Tuning a nanobody against a Streptomyces ricin B lectin domain

The starting design was a nanobody that sat with all three CDR loops against a ricin B lectin domain-containing protein from an unclassified Streptomyces. Every structure and binding outcome here is an in silico prediction, not a measurement.

Target sequence: MTAAGPASASDVDWQILTSDSGRPGGIAQWSGPDTFRVCDNQADGLRAWGRATWGSGSSTTLQDANGAGTCTTGHTNSLKAGVPLTMEICLRDGPTGPLRYCVTKTGKA

Starting nanobody: QVQLQESGGGLVQAGGSLRLSCTVSGRILKSSSMGWFRQAAGKGREFVAAMYWLVDRTYHTDSVKGRFTISKDSAKNTMYLQMNSLKPEDTAVYYCAHGRNFLFIDLADGYDNWGQGTQVTVSS

The two are predicted to dock like this:
Amino acid sequence: MTAAGPASASDVDWQILTSDSGRPGGIAQWSGPDTFRVCDNQADGLRAWGRATWGSGSSTTLQDANGAGTCTTGHTNSLKAGVPLTMEICLRDGPTGPLRYCVTKTGKA
Amino acid sequence: QVQLQESGGGLVQAGGSLRLSCTVSGRILKSSSMGWFRQAAGKGREFVAAMYWLVDRTYHTDSVKGRFTISKDSAKNTMYLQMNSLKPEDTAVYYCAHGRNFLFIDLADGYDNWGQGTQVTVSS
Repeated sequence: MTAAGPASASDVDWQILTSDSGRPGGIAQWSGPDTFRVCDNQADGLRAWGRATWGSGSSTTLQDANGAGTCTTGHTNSLKAGVPLTMEICLRDGPTGPLRYCVTKTGKA
Repeated sequence: QVQLQESGGGLVQAGGSLRLSCTVSGRILKSSSMGWFRQAAGKGREFVAAMYWLVDRTYHTDSVKGRFTISKDSAKNTMYLQMNSLKPEDTAVYYCAHGRNFLFIDLADGYDNWGQGTQVTVSS
């Protein structure tokens, strides 16, 4: 993030955090109309796993395994503001391990 | 541009309490974090507690859990640190900090703006 002016918003519409104690290990973020991010915020070998769901069964899943302090960005269909969107964020050991510390929230795109 | 001003420090006997305040001027972003750090004489800044501003989630370092509570009043743009059961080792200059980075909110490097500090002295 460099030289951003007052009108440059890298802010998000909303975010959710894993339920682990202390610093949350995983963060999921929504920025309309189509941007879903999953970030790994721990140096303990777990990866962040997130899912966004919308409409009558559309979904996208992201994992951020690039190390603590990184994010993986994905995209949905372009969603009109106000349409329901559910995000889920968890921590996971390896690409297929059990999901832990999950938090789910339905908000608006 | 966010500007921060601490208040509420002072001298207190061991076992006592203080409430620190941090008033924020400027716009606070939804993903931003606020934190309390402290610096004892001759040491680096040490993490005390932090919170995400819009999400109701807080974190405290182990040595203050159960004794210190971070909180906020969004209408007043003010963050607080309620310090109970104070010990001489809590003596330090306490700083509030604001970061636009939502990662690693317990590390000083993640914070862009700092207050000037308020002294807390706990006598034994």

Numbering runs sequentially along each chain, not by an antibody scheme. CDR1 met the target's Asp11 and Val12, CDR2 covered its surface from Gln15 to Ile27, and CDR3 laid hydrophobic side chains around its Cys39, Asn41 and Gly69. Each change was made in the nanobody and judged against the working design, the best so far.

The first design carried Tyr52Phe, in CDR2, where the tyrosine rested on the target's Leu17, Pro24 and Ile27. The change seemed to hurt predicted binding. No reliable pose emerged, so the cost of removing the hydroxyl went unexplained.

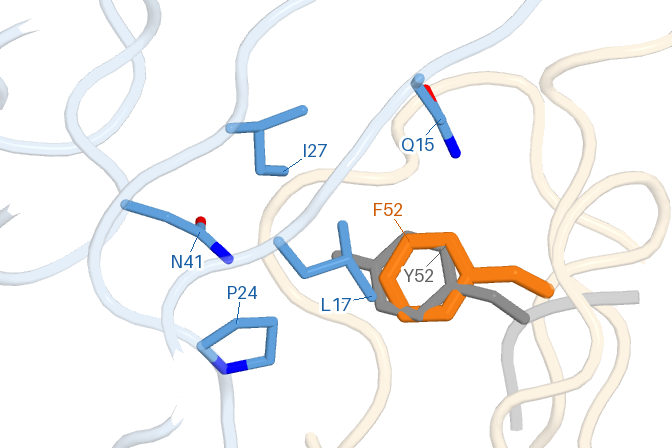
Tyr52Phe near the target's Leu17, Pro24 and Ile27, with the old side chain gray, the new one orange and target residues blue. Only one of the repeated predictions is pictured each time, with dashes for its possible hydrogen bonds; a bond that most other predictions lack is treated as absent in the text.

Next came Lys30Leu + Phe102Arg + Phe104Ser. Lys30 had held the target's Asp11, Phe102 lay against its Gln29, Cys39 and Cys71, and Phe104 against its Arg23, Asn41, Ala68 and Gly69. The model predicted a loss in affinity and could not place the binder with confidence. Trading two aromatic rings for polar groups was a plausible cause, though the changes could not be separated.

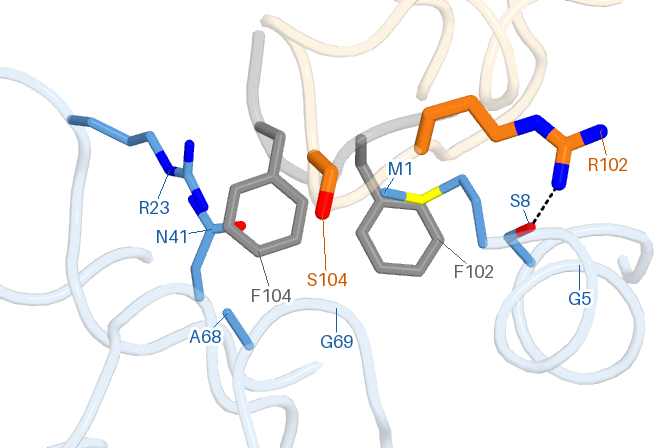
Phe102Arg and Phe104Ser, with target residues including Arg23, Asn41 and Gly69.

Phe104Leu altered that second ring alone, at a position whose backbone also hydrogen-bonded to the target's Asn41. It was classed as neutral for predicted affinity and was not kept. Leucine retained the hydrogen bond and still reached the target's Arg23 and Gly69, suggesting that a smaller hydrophobe could do the job.

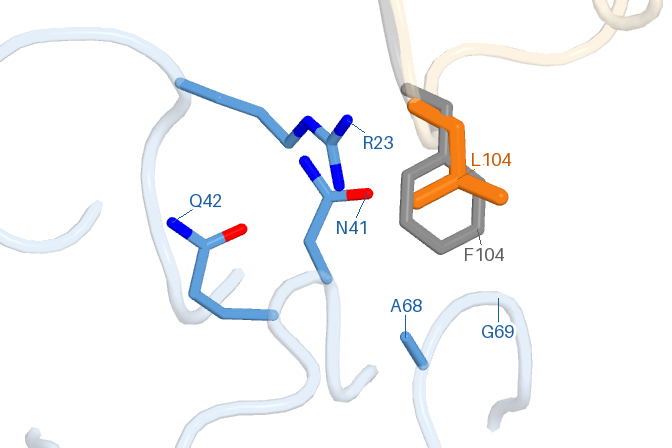
Phe104Leu beside the target's Arg23, Asn41 and Gly69.

Arg57Lys + Phe104Gln combined that site with a CDR2 arginine that lay along the target's Leu17 and Pro24, hydrogen-bonded to the backbone of Thr18, Asp20 and Gly22, and formed a salt bridge with Asp20. This variant was predicted to bind worse, and had no dependable pose. Lysine offers fewer hydrogen bonds and glutamine is polar, but neither could be blamed individually.

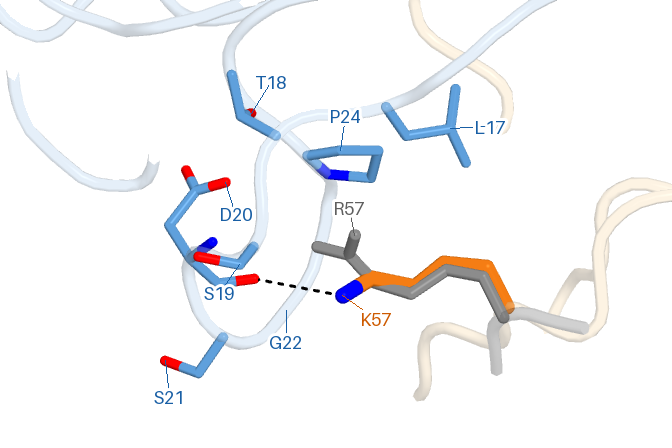
Arg57Lys beside the target's Thr18, Asp20 and Gly22.

Leu103Ile reshaped a CDR3 side chain touching the target's Asn41 and Gly69. The prediction flagged it as probably making no difference, and it was set aside. Isoleucine kept both contacts and added the target's Cys39, while the binder's Phe102 reached Ile27. Either branched shape apparently fitted.

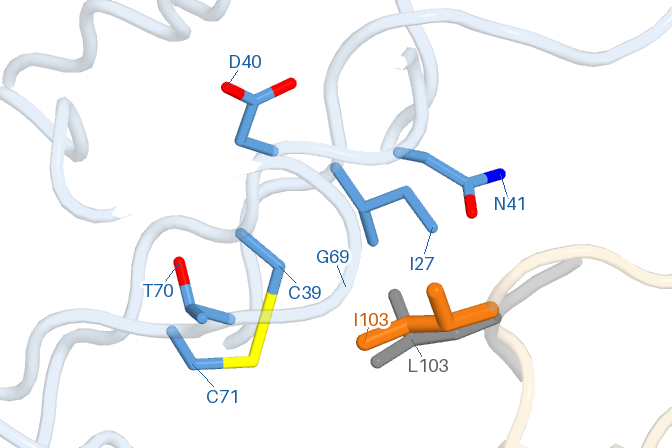
Leu103Ile near the target's Cys39, Asn41 and Gly69.

Asp106Phe replaced the CDR3 carboxylate that paired with the target's Arg23. This form performed worse than the working design in the model. Its placement was uncertain, but losing the arginine's charge partner was the likeliest reason.

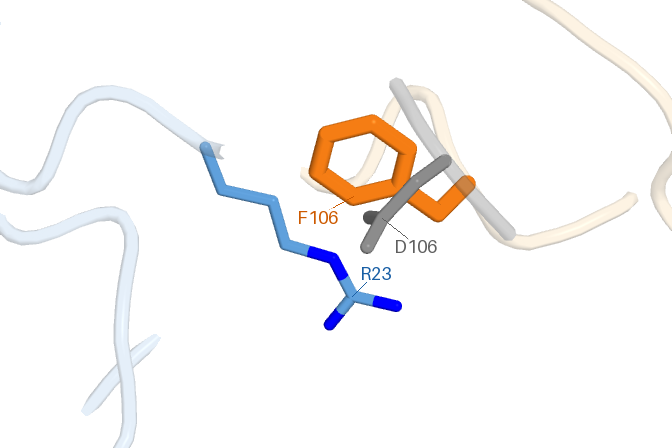
Asp106Phe beside the target's Arg23.

Arg57Leu changed the residue that bonded to the target's Thr18, Asp20 and Gly22. It seemed to do little to predicted binding and was not adopted. Leucine lost the polar bonds but stayed against the target's Leu17 and Pro24, while the binder's Arg100 and Phe102 picked up Ala9 and Ala7, respectively. Either the nonpolar contact mattered most or the new contacts compensated.

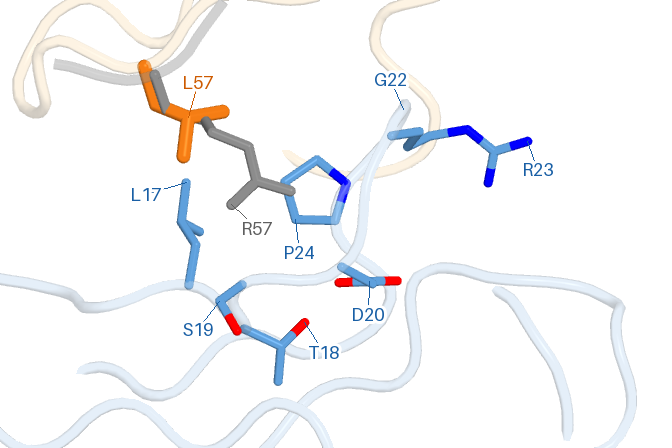
Arg57Leu near the target's Leu17, Asp20 and Pro24.

Leu107Gly removed a CDR3 side chain that only grazed the target's Arg23. Predicted affinity stayed level, so the leucine remained. Glycine made no lasting contact, and the leucine had presumably contributed little.

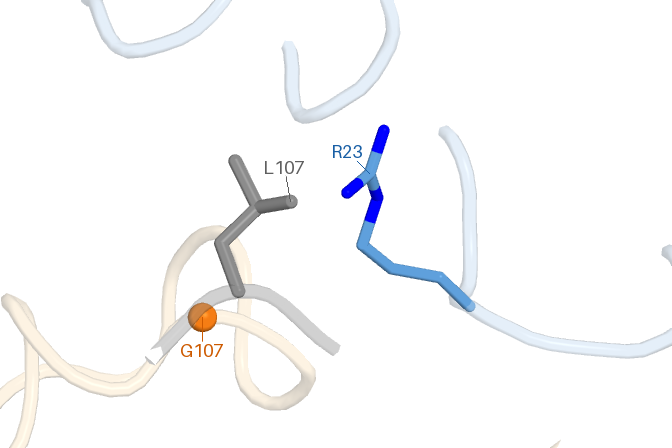
Leu107Gly near the target's Arg23.

Gly110Lys fell further along CDR3, where the glycine had no persistent contact with the target. It came out as affinity-enhancing in the prediction and entered the working design. The lysine made no stable contact either, so any effect was probably indirect, perhaps through loop shape or overall charge.

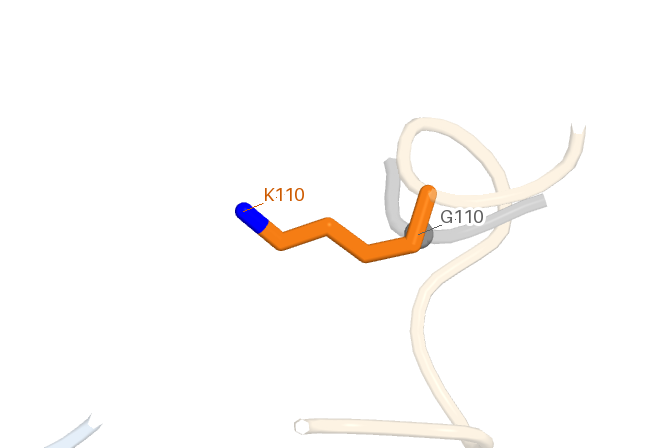
Gly110Lys, with no target residue close enough to draw.

Then came Tyr52Phe + Leu54Glu + Leu107Phe. Tyr52 now touched the target's Leu17 and Pro24, Leu54 had no regular partner, and Leu107 brushed Arg23. The variant was predicted to bind better, and all three changes were kept. Phe52 also reached the target's Ile27, and the binder's Ser31 gained hydrogen bonds to Asp11; Glu54 and Phe107 added no contacts. Since Tyr52Phe alone had fared worse earlier, its effect apparently depended on context, and no single change could take the credit.

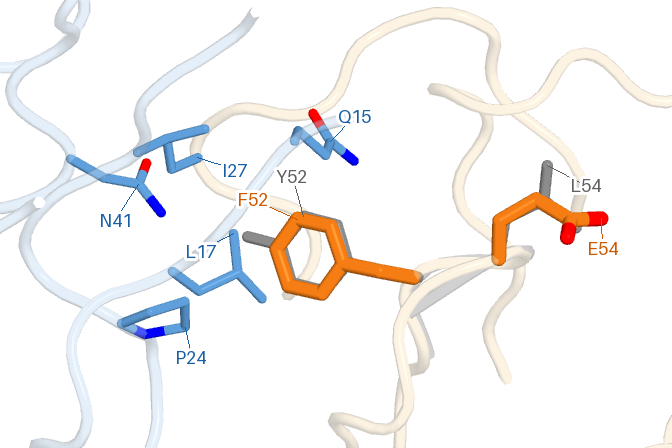
Tyr52Phe and Leu54Glu, with the target's Gln15, Leu17, Pro24 and Ile27.

Ser31Thr added a methyl group to the CDR1 serine that bonded to the target's Asp11 and touched Val12. The model suggested no real change in affinity, and serine stayed. Threonine kept Val12 but bonded to the target's Ala9 backbone instead, while the binder's Leu29 and Lys30 lost contacts with Asp11. One set of interactions seemed to have replaced another.

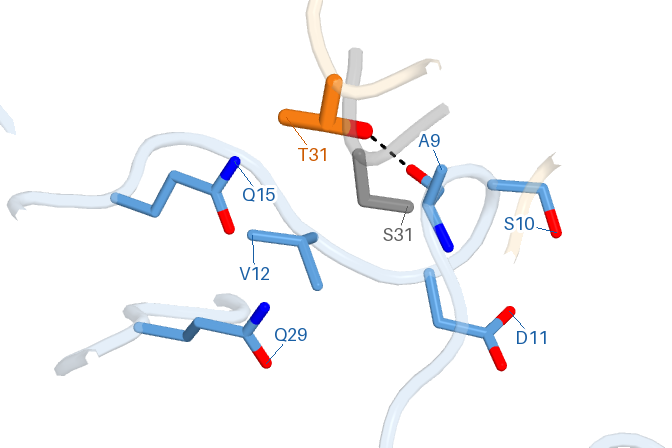
Ser31Thr near the target's Ala9, Asp11 and Val12.

Ser31Glu put a longer, acidic side chain at that same spot beside the target's Asp11. In the calculation it performed worse than the working design. Glutamate touched only the target's Ser10, and the binder's Leu29 and Lys30 again lost Asp11 contacts. Unlike threonine, it found no replacement hydrogen bond, and the nearby aspartate may have repelled it.

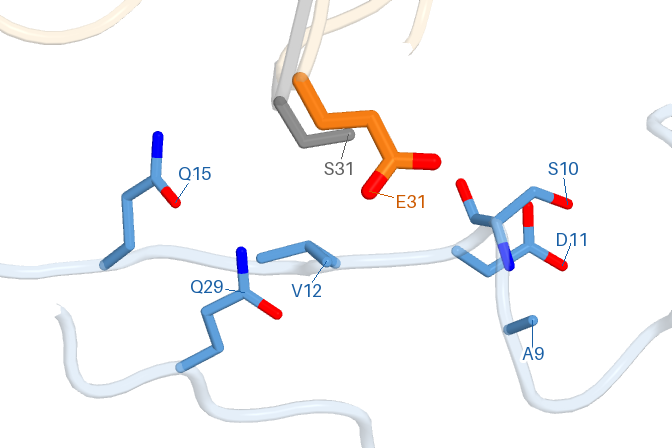
Ser31Glu near the target's Ser10 and Asp11.

Tyr59Asp + Phe104Trp altered both rings touching the target's Arg23, with Tyr59 of CDR2 also covering Gly22 and Pro24. The pair seemed to hurt predicted binding badly. Asp59 retained only Gly22. Trp104 kept Ala68, Gly69 and the backbone bond to Asn41 but left Arg23, and the binder's Ser31 lost a bond to Asp11. Uncovering Arg23 on both sides may have been costly, though neither change was tried alone.

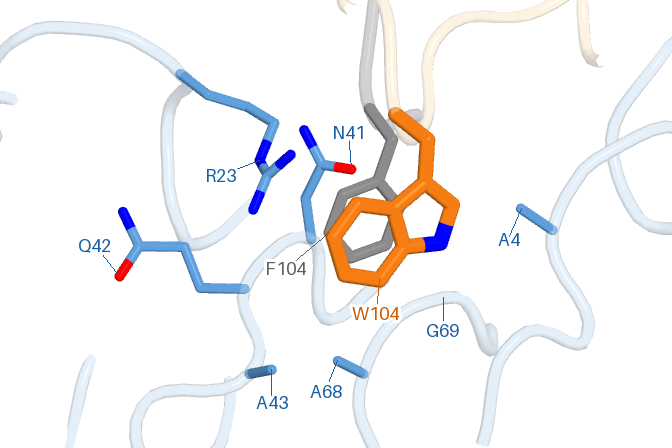
Phe104Trp near the target's Arg23, Asn41, Ala68 and Gly69.

Met34Leu + Asn101His changed a CDR1 and a CDR3 residue, neither in sustained contact with the target. The model gave a gain in affinity, and both were carried forward. His101 touched the target's Ser8 and the binder's Leu103 reached Ala7, while Leu34 made no contact. Engaging the target's N-terminal loop may have helped, but so might altered packing within the nanobody.

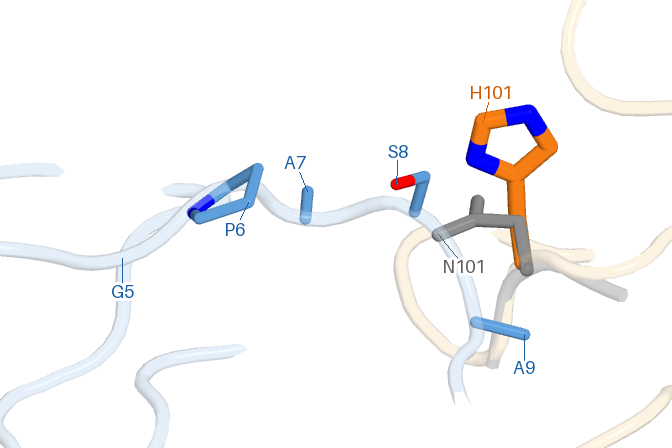
Asn101His beside the target's Ala7 and Ser8.

Phe104Leu was then tried in this background, where the ring touched the target's Arg23, Asn41, Gln42, Ala68 and Gly69. It again registered as neutral for predicted affinity, and phenylalanine stayed. Leucine preserved Arg23, Ala68, Gly69 and the backbone bond to Asn41, which was apparently enough.

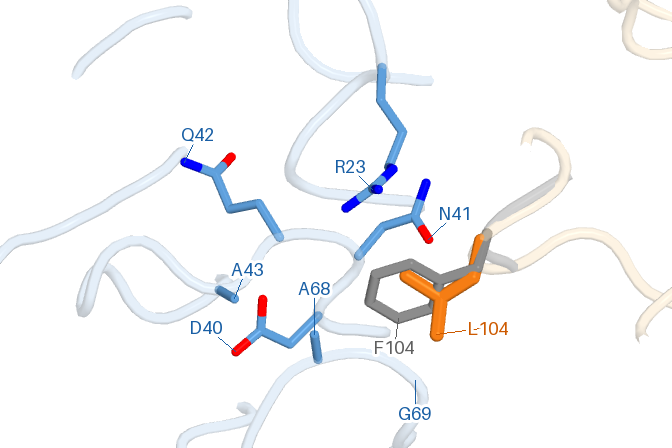
Phe104Leu among the target's Arg23, Asn41, Ala68 and Gly69.

Val55Phe + Arg100Asp + Phe104Asp involved that same ring, a CDR2 valine against the target's Gln15 and Leu17, and a CDR3 arginine bonded backbone to backbone with Ala9. The variant was expected to bind worse. Phe55 kept the valine's contacts, but Asp100 lost Ala9 and Asp104 retained only its backbone bond. The binder's Phe52, Tyr59 and Ser31 also lost some packing. New polar bonds to the target's Gln15 and Asp20 apparently could not compensate.

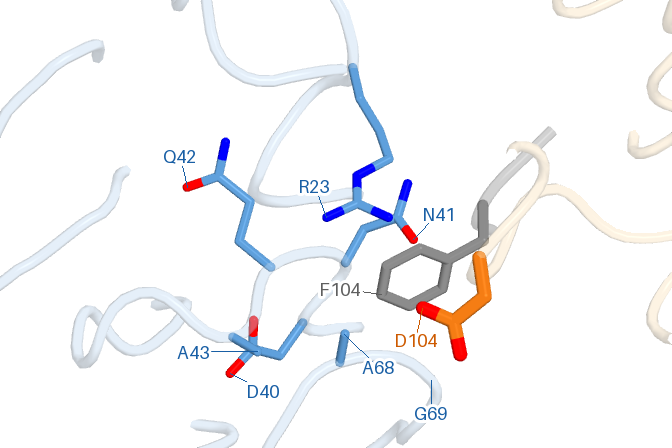
Phe104Asp near the target's Arg23, Asn41 and Gly69.

Arg57Lys + Arg100Thr + Phe104Met changed the residues holding, respectively, the target's loop from Thr18 to Gly22, its Ala9, and its patch around Asn41. The prediction pointed to a loss in affinity. Lys57 kept Leu17 and Pro24 but bonded only to the Asp20 backbone, Thr100 merely skimmed Ala7 and Ser8, and Met104 lost Gln42 and Gly69. The binder's His101 and Leu103 also released the N-terminal loop, so several small losses may have added up.

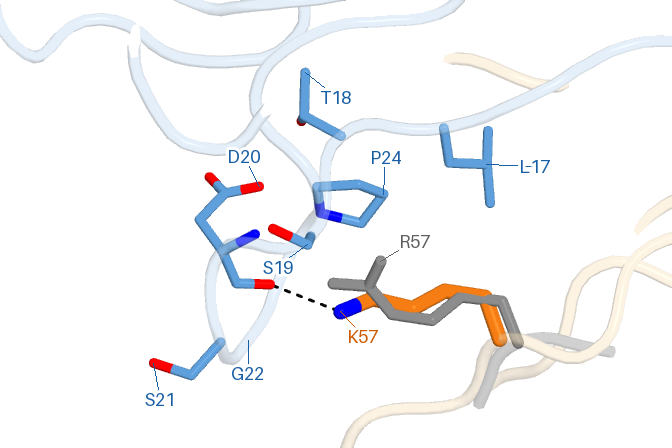
Arg57Lys beside the target's Leu17, Asp20 and Pro24.

In Lys30Gly + Tyr59Arg + Arg100Glu, the original residues had engaged the target's Asp11 and Asp13, its Gly22 to Pro24, and its Ala9, respectively. This form performed far worse in the model, with no trustworthy pose. An arginine facing the target's Arg23 could have been repelled, and glycine could have loosened CDR1, but the causes stayed unresolved.

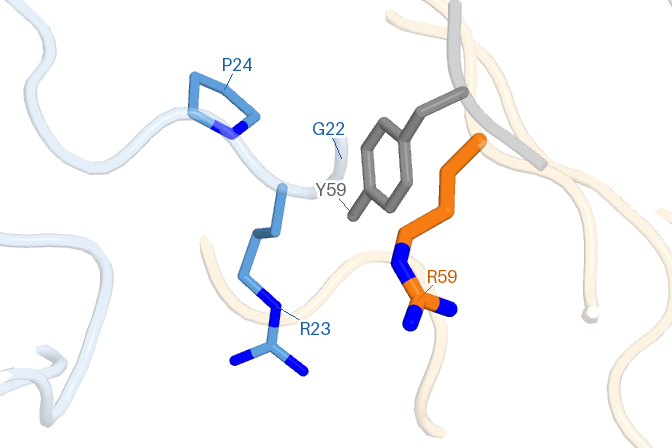
Tyr59Arg near the target's Gly22, Arg23 and Pro24.

Thr58Ser trimmed a CDR2 residue with no consistent target contact. It seemed to help predicted binding and was kept. The contacts did not explain why, since serine gained none and the binder's His101 lost the target's Ser8.

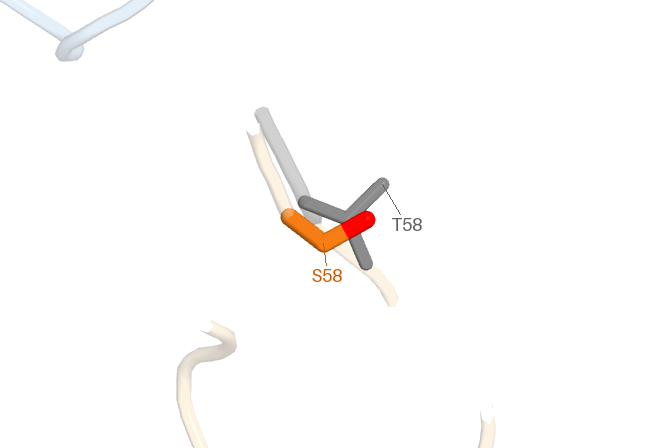
Thr58Ser, with no target residue close enough to draw.

That design was the best overall, carrying Met34Leu + Tyr52Phe + Leu54Glu + Thr58Ser + Asn101His + Leu107Phe + Gly110Lys. It was predicted to bind far better than the start, with a confidently modelled interface.

Final nanobody: QVQLQESGGGLVQAGGSLRLSCTVSGRILKSSSLGWFRQAAGKGREFVAAMFWEVDRSYHTDSVKGRFTISKDSAKNTMYLQMNSLKPEDTAVYYCAHGRHFLFIDFADKYDNWGQGTQVTVSS

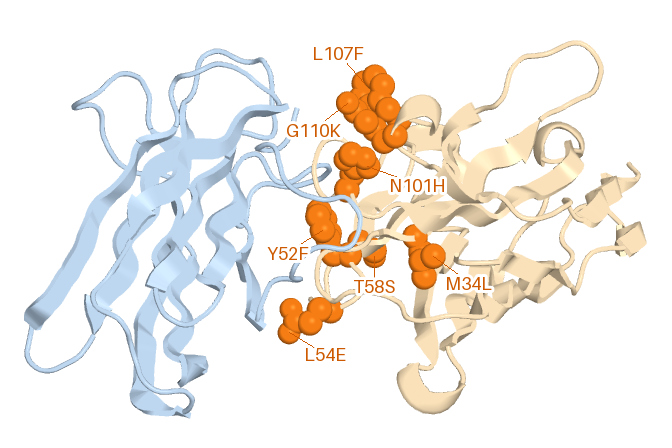
The final complex, with the target pale blue, the binder pale orange and side chains that differ from the start as orange spheres.

For this target, the predictions favored a largely hydrophobic interface with polar anchors. The binder's Phe52, Val55 and Arg57 covered the target around Leu17, with leucine also tolerated at 57. Phe102 lay over the target's Cys39 and Cys71, position 103 took leucine or isoleucine, and 104 took phenylalanine or leucine, its backbone bonded to the target's Asn41. The target's Arg23 appeared to want the binder's Tyr59 and an acid at 106, while its Asp11 was held by residues 29 to 31, with a small hydroxyl side chain preferred at 31.

The predictions argued against glutamate at 31 and phenylalanine at 106. Polar residues at 102 or 104, charges at 59 and replacements for Arg100 also looked risky, though they were tried only in combinations. Of the retained changes, only Phe52 sat firmly against the target in the final model, so positions around the interface appeared worth exploring once its central contacts were preserved.